Mutations in a helical minibinder directed at a phage protein

The binder covered a largely helical face of the target, a phage protein, where aliphatic and aromatic side chains lay among charged and polar ones. The binder had 63 residues and met this surface with two helices. All structures were computed rather than measured, so every effect on binding described here is a prediction.

Target sequence: MEKTIEIDGKQVSFKSTAATPLRYKAQFGRDYFSEILKMEELTKIKKTKNQAETLAKIDFNTFYNIIWVLAKTADKKIPEPLEWLDTFEEFPLFEIIPQIQDLIVASIQGKKK

Starting binder sequence: DEELSPKEKKEERIKELMDQYNDVMEELKEAEEEGDGSDEYKQLLAFIASWIRIIIVVLLIQN

The two are predicted to dock like this:
């Protein structure tokens, strides 16, 4: 499954393959599915009066890492995560994640469409 | 009425997440139809719903 979206005025391509979870682990040293499950605290943000405390428990690096792995799968020439992120002036996570959620789901289910 | 097994606890959590997902999607739909919510609020709702869905999928494929 492939998709191209616009980020910071640039066309950025993303791809989900069977290699996505393995590429994540090879790059970041942590298990892809475990890292996703750690973000479960986000599901509680609407139920809590203390949103700041809930947000403080979230490791936002996981979102950047997932986005990078999907982008690297589509384009092997992109640089390492921090160097890649430095090429953007704006990188709006809350807009990016919903646009690529089907790719993330496909990477979890092992589907290749 | 005992302690739930690991499988039963996981199934309960998935059902909770599905209910949460549906609630967030309804709120997003209402905000979009009425045009009243801020763009940031709608973006936050969409992000939360996306992540709840992703979590559900991970839990469903876990053994």

The binder's first helix ran past target E40, T43, K46 and K47, while its second lay across the nonpolar surface and reached target Q101 and D102. Each mutant was built from and compared with the working design, meaning the best binder so far.

The first mutant combined L to Y at position 17, I to Q at position 48 and V to Y at position 58, and was predicted to bind worse. Binder Y17 and Y58 formed hydrogen bonds to target E40 and K111, respectively. Binder I48 had rested against target I45, whereas Q48 touched L42 and hydrogen-bonded to the target backbone. Placing an amide on this nonpolar patch may have cost more than the new bonds returned.

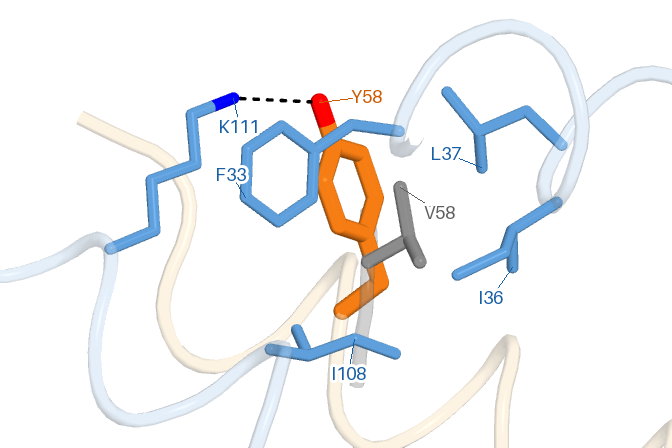
V to Y at position 58 near target F33, L37, I108 and K111, with the old side chain gray, the new one orange and target residues blue. These views use one predicted model apiece and draw its polar contacts as dashes; the description keeps to bonds found in a majority of the models.

Pairing S to A at position 50 with V to Y at position 58 left predicted binding about the same. Binder A50 still touched target Q101 but lacked the serine's hydrogen bond. Binder Y58 bonded to target K111 while giving up the valine's contacts with F33 and I36. The starting sequence remained the working design.

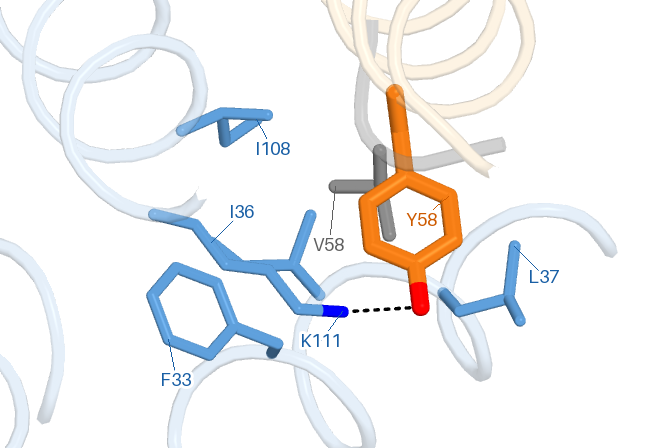
V to Y at position 58, with target F33, I36, L37, I108 and K111.

A mutant with L to F at position 44, V to Y at position 58 and I to V at position 61 was predicted to bind better and became the working design. In the second helix, F44 kept the leucine's contact with target F94 and added I45. Binder Y58 lay against target F33, L37 and I108, and binder V61 met target Q109 as well as I108. Since Y58 had appeared earlier without a gain, the other mutations seemed likelier contributors, though neither was tested alone.

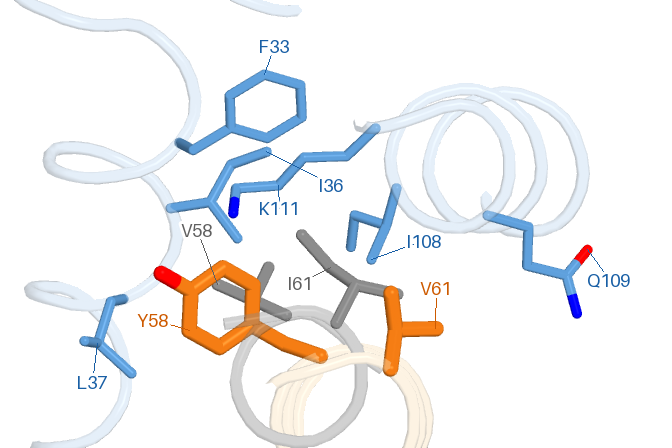
V to Y at position 58 and I to V at position 61, near target F33, L37, I108 and Q109.

With E to D at position 27, I to A at position 54 and Y to F at position 58, the binder was predicted to bind far worse. It could not be placed reliably on the target, so only the old contacts offered clues. Binder E27 had formed a salt bridge with target K46, and binder I54 had touched target I104. The shorter replacements may have fallen short of these partners.

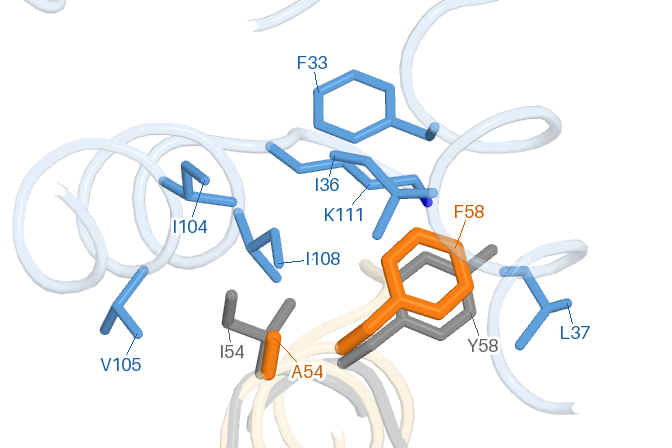
Y to F at position 58 and I to A at position 54, overlaid on the earlier design's pose near target F33, L37, I104 and I108.

Mutating Q to I at position 43 and S to A at position 50 made little difference to predicted binding, and the pair was not kept. Hydrogen bonds to target E95 and Q101 disappeared, but both new side chains stayed against those residues, and binder A50 also reached target P98. Those bonds probably offered little advantage over bonding to water.

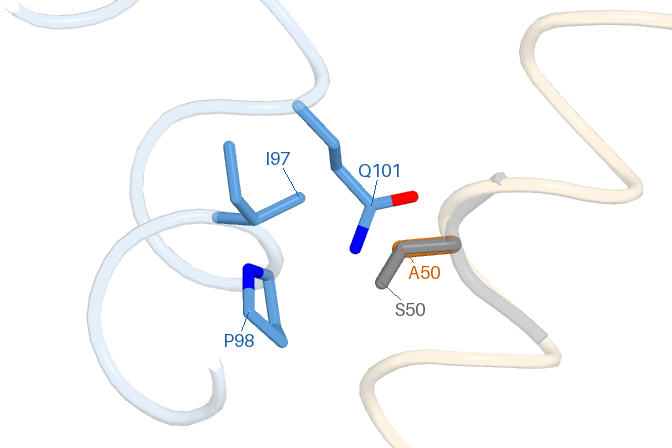
S to A at position 50, beside target I97, P98 and Q101.

The combination of Q to I at position 20, S to A at position 50 and W to V at position 51 was predicted to bind better, and all three were carried forward. Binder W51 had reached widely into the target's nonpolar surface and hydrogen-bonded to the backbone of M39. Valine kept only target M39, L42 and F63, while I20 in the binder's first helix touched target K46 as well as K47. The smaller residue at position 51 may have let the helices settle more comfortably, although its share of the gain was not isolated.

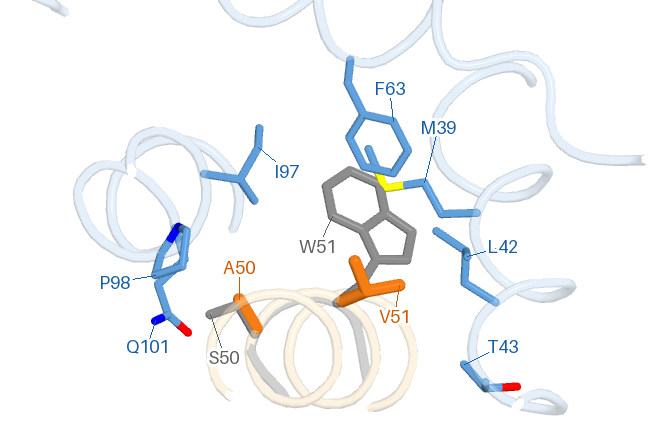
W to V at position 51 and S to A at position 50, with target M39, L42, F63, P98 and Q101.

Next came Q to K at position 43, F to V at position 47 and I to W at position 55, a mutant predicted to bind far worse. Binder V47 retained target F94 and I97 and added P98, but lost the ring's contacts with L42, F60 and F63. Binder W55 touched target L37 in place of M39. A new salt bridge from binder K43 to target E95 apparently could not offset the poorer central packing.

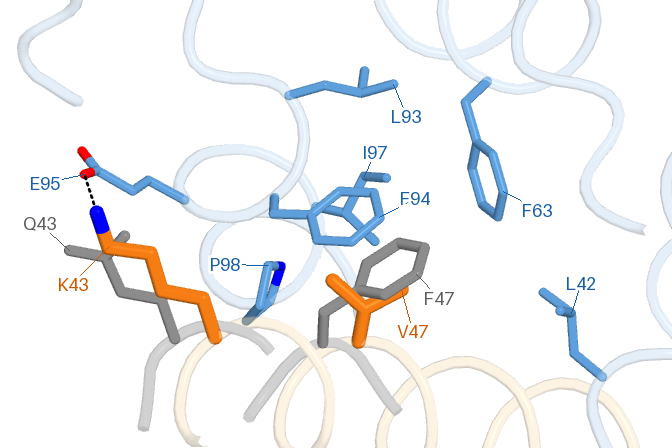
F to V at position 47 and Q to K at position 43, near target L42, F63, F94, E95 and I97.

The mutant carrying F to Y at position 44 and V to I at position 57 was predicted to bind about as well as the working design, which was retained. Binder Y44 stayed on target F94, reached Q51 and hydrogen-bonded to T54. Binder I57 lost the valine's contact with target I108, and the bridge from binder E27 to target K46 opened, so gains and losses may have cancelled.

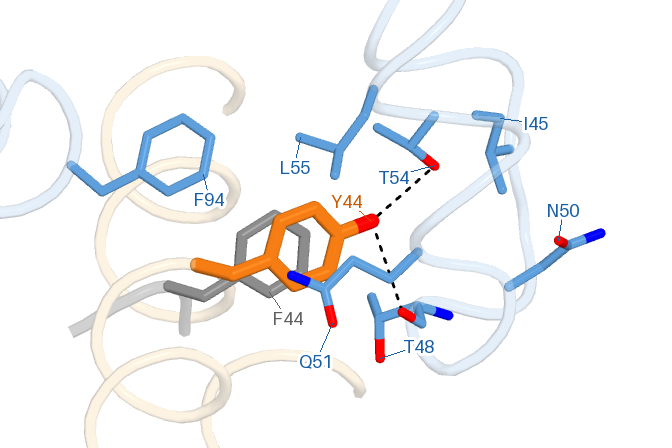
F to Y at position 44, with target I45, Q51, T54 and F94.

Introducing R to E at position 13, A to D at position 46 and F to R at position 47 gave a mutant predicted to bind far worse. No dependable complex emerged. Binder R13 had paired with target E40, which a glutamate would be expected to repel. The other mutations put charges where the binder had covered target P98 and the cluster around F63 and F94, probably at a high cost in lost hydration.

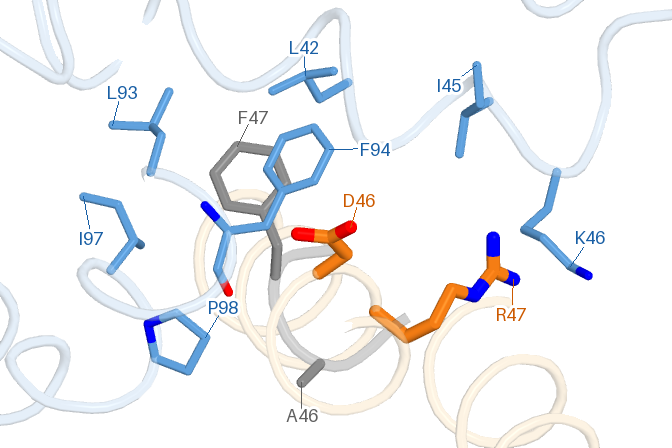
F to R at position 47 and A to D at position 46, superimposed on the earlier design's pose near target L42, F94, I97 and P98.

For R to I at position 13, A to V at position 46 and R to M at position 53, predicted binding was also far worse. Binder I13 made no lasting contact, ending the salt bridge to target E40. Binder M53 leaned on target Q101 without the arginine's hydrogen bond to it or its salt bridge to D102. Because binder V46 still met target P98, the missing charge pairs were the more plausible cause.

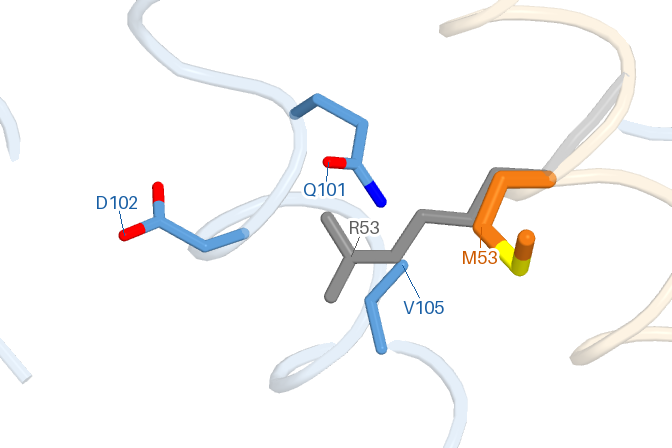
R to M at position 53, facing target Q101, D102 and V105.

With G to K at position 37 and I to L at position 48, the binder was predicted to bind better, and both entered the working design. Binder position 37, in a loop, had no stable contact before or after. Binder L48 kept target L42 and I45 and extended to K46. Leucine branches farther from the backbone and favors helices, which may have improved the fit, but an indirect effect of the lysine could not be excluded.

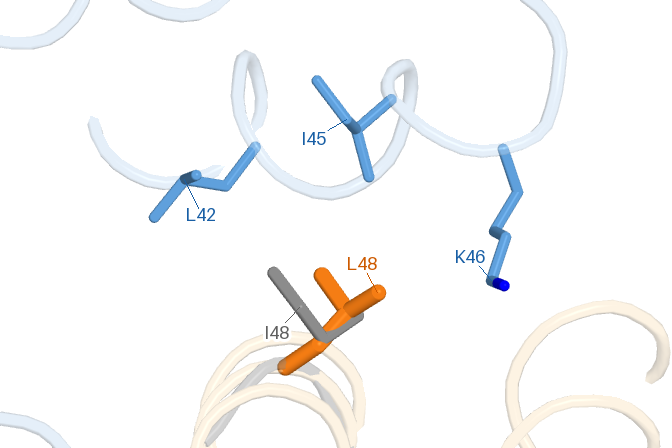
I to L at position 48, beside target L42, I45 and K46.

A mutant bearing E to Y at position 27, L to E at position 48 and R to I at position 53 was predicted to bind far worse. Binder Y27 and I53 could not maintain the salt bridges to target K46 and D102. Binder E48 only grazed target L42, where leucine had also covered I45 and K46. As with the earlier glutamine, a polar group seemed ill suited to this patch.

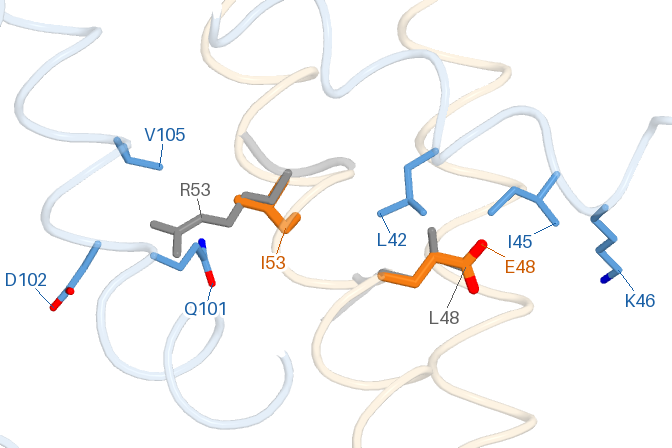
L to E at position 48 and R to I at position 53, with target L42, I45, K46, Q101 and D102.

After P to E at position 6 and A to T at position 46, predicted binding was essentially unchanged, and neither was adopted. Binder position 6 had no persistent contact with either side chain. Binder T46 sat against target P98 as alanine had, suggesting room there for a small polar residue.

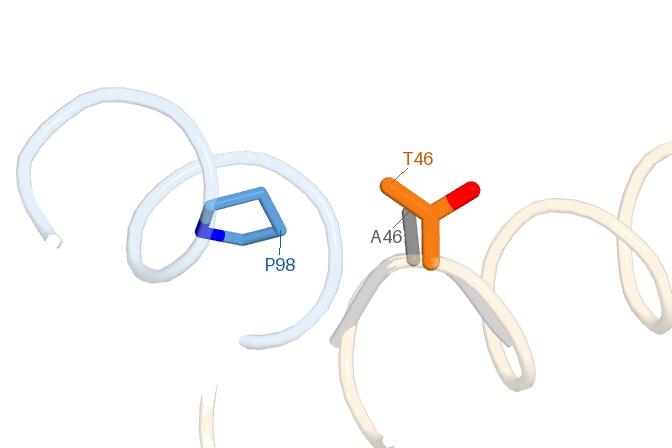
A to T at position 46, next to target P98.

Together, R to S at position 53, I to T at position 55 and V to W at position 61 produced a mutant predicted to bind worse. Binder S53 merely brushed target Q101 and had no link to D102. Binder T55 kept target E40 but lost the nonpolar I36 and M39, and binder W61 met target Q109 instead of I108 and K112. Any of these losses could have contributed.

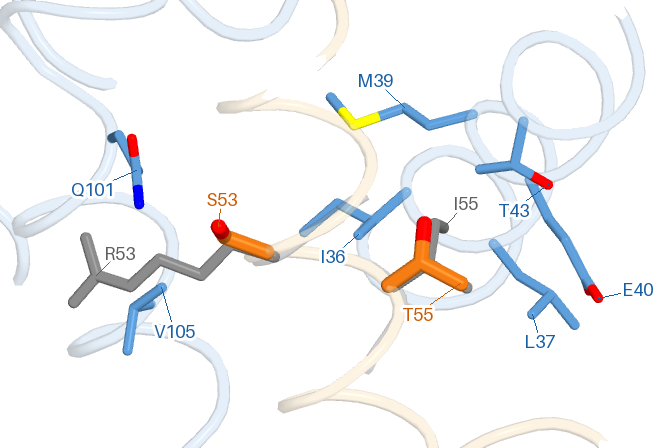
I to T at position 55 and R to S at position 53, near target I36, M39, E40 and Q101.

When F to H at position 47, V to A at position 51 and V to F at position 61 were combined, the binder was predicted to bind far worse. Its placement was too uncertain to assign new contacts. Binder F47 and V51 had jointly covered target L42 and F63, so a more polar ring and a shorter neighbor may have undermined the hydrophobic center.

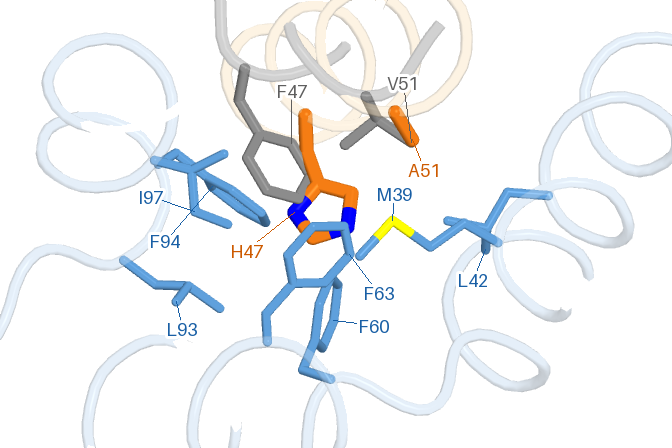
F to H at position 47 and V to A at position 51, laid onto the earlier design's pose near target M39, L42, F60, F63 and F94.

The mutant with A to W at position 46 and V to W at position 51 was predicted to bind worse. Binder W46 touched only target P98, as alanine had. Binder W51 regained target I36, I97 and the backbone bond to M39 but left L42, and binder F47 lost target F60. Extra bulk may have disturbed the neighboring packing, consistent with the earlier result at position 51, though either tryptophan could have been responsible.

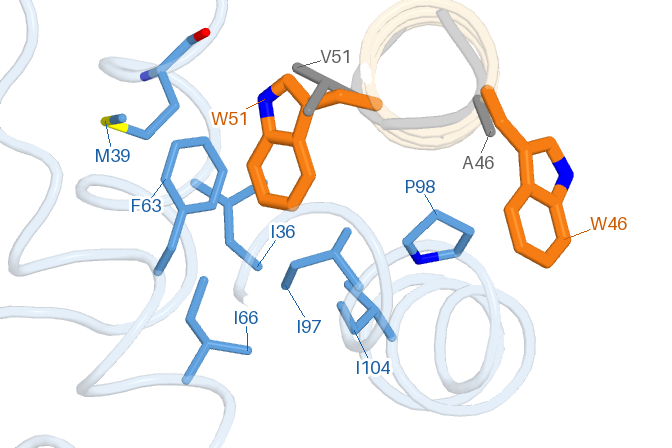
V to W at position 51 and A to W at position 46, with target I36, M39, F63, I97 and P98.

Changing E to L at position 27, R to N at position 53 and N to K at position 63 made predicted binding worse. Binder L27 lost touch with target K46, and binder N53 preserved the hydrogen bond to target Q101 but not the salt bridge to D102. The binder's terminal K63 scarcely reached target K112. The surviving hydrogen bond seemed insufficient without the two charge pairs.

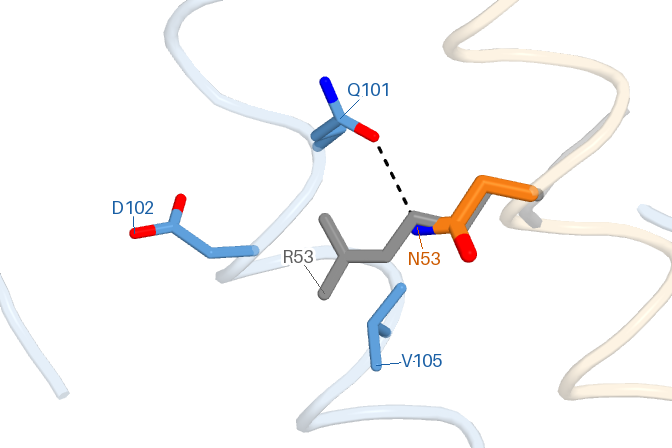
R to N at position 53, opposite target Q101, D102 and V105.

A mutant with V to T at position 24, A to S at position 46 and N to Q at position 63 was predicted to bind about equally well and was not retained. Binder T24 and S46 made only faint contact with target K46 and P98, where their predecessors had packed, and binder position 63 still had no steady partner. These peripheral contacts appeared to matter little.

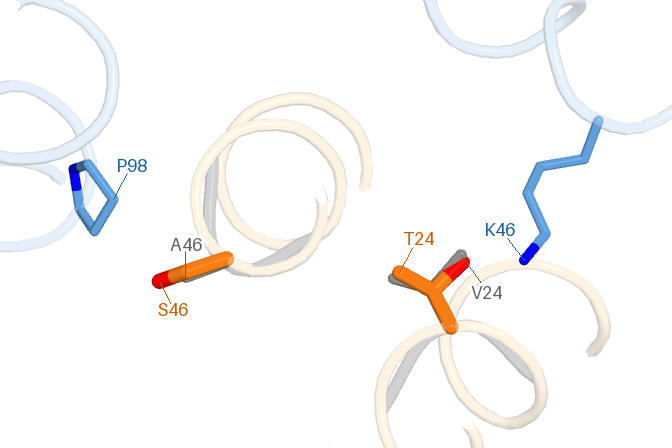
V to T at position 24 and A to S at position 46, beside target K46 and P98.

The best design overall differed from the start by I20, K37, F44, L48, A50, V51, Y58 and V61. It was predicted to bind far better than the starting binder, and its interface was modeled with confidence.

Final binder sequence: DEELSPKEKKEERIKELMDIYNDVMEELKEAEEEGDKSDEYKQFLAFLAAVIRIIIVYLLVQN

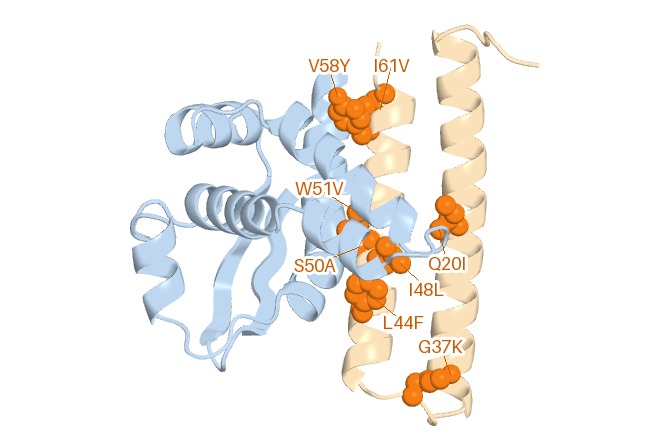
The whole final complex, with the target pale blue, the binder pale orange and side chains that differ from the start as orange spheres.

Because mutations were always made in groups, preferences at single positions remained inferences. The predictions favored a hydrophobic second helix, with binder F47 spanning target L42, F60, F63, F94 and I97. Around it they favored medium-sized aliphatic residues: binder L48 on target L42 and I45, V51 on target M39 and F63, I54 on target I104, and I55 on target I36 and M39. Binder F44, Y58 and V61 extended this surface at either end. Along the edges, the predictions favored binder R13 opposite target E40, binder R53 opposite target Q101 and D102 and, less certainly, binder E27 opposite target K46. Binder positions 24, 46 and 50 tolerated small polar side chains. The changes to avoid were polar or charged residues at binder positions 47 and 48, smaller side chains at 47, 54 or 55, alanine at 51, tryptophan at 51 or 55, and loss of the flanking arginines.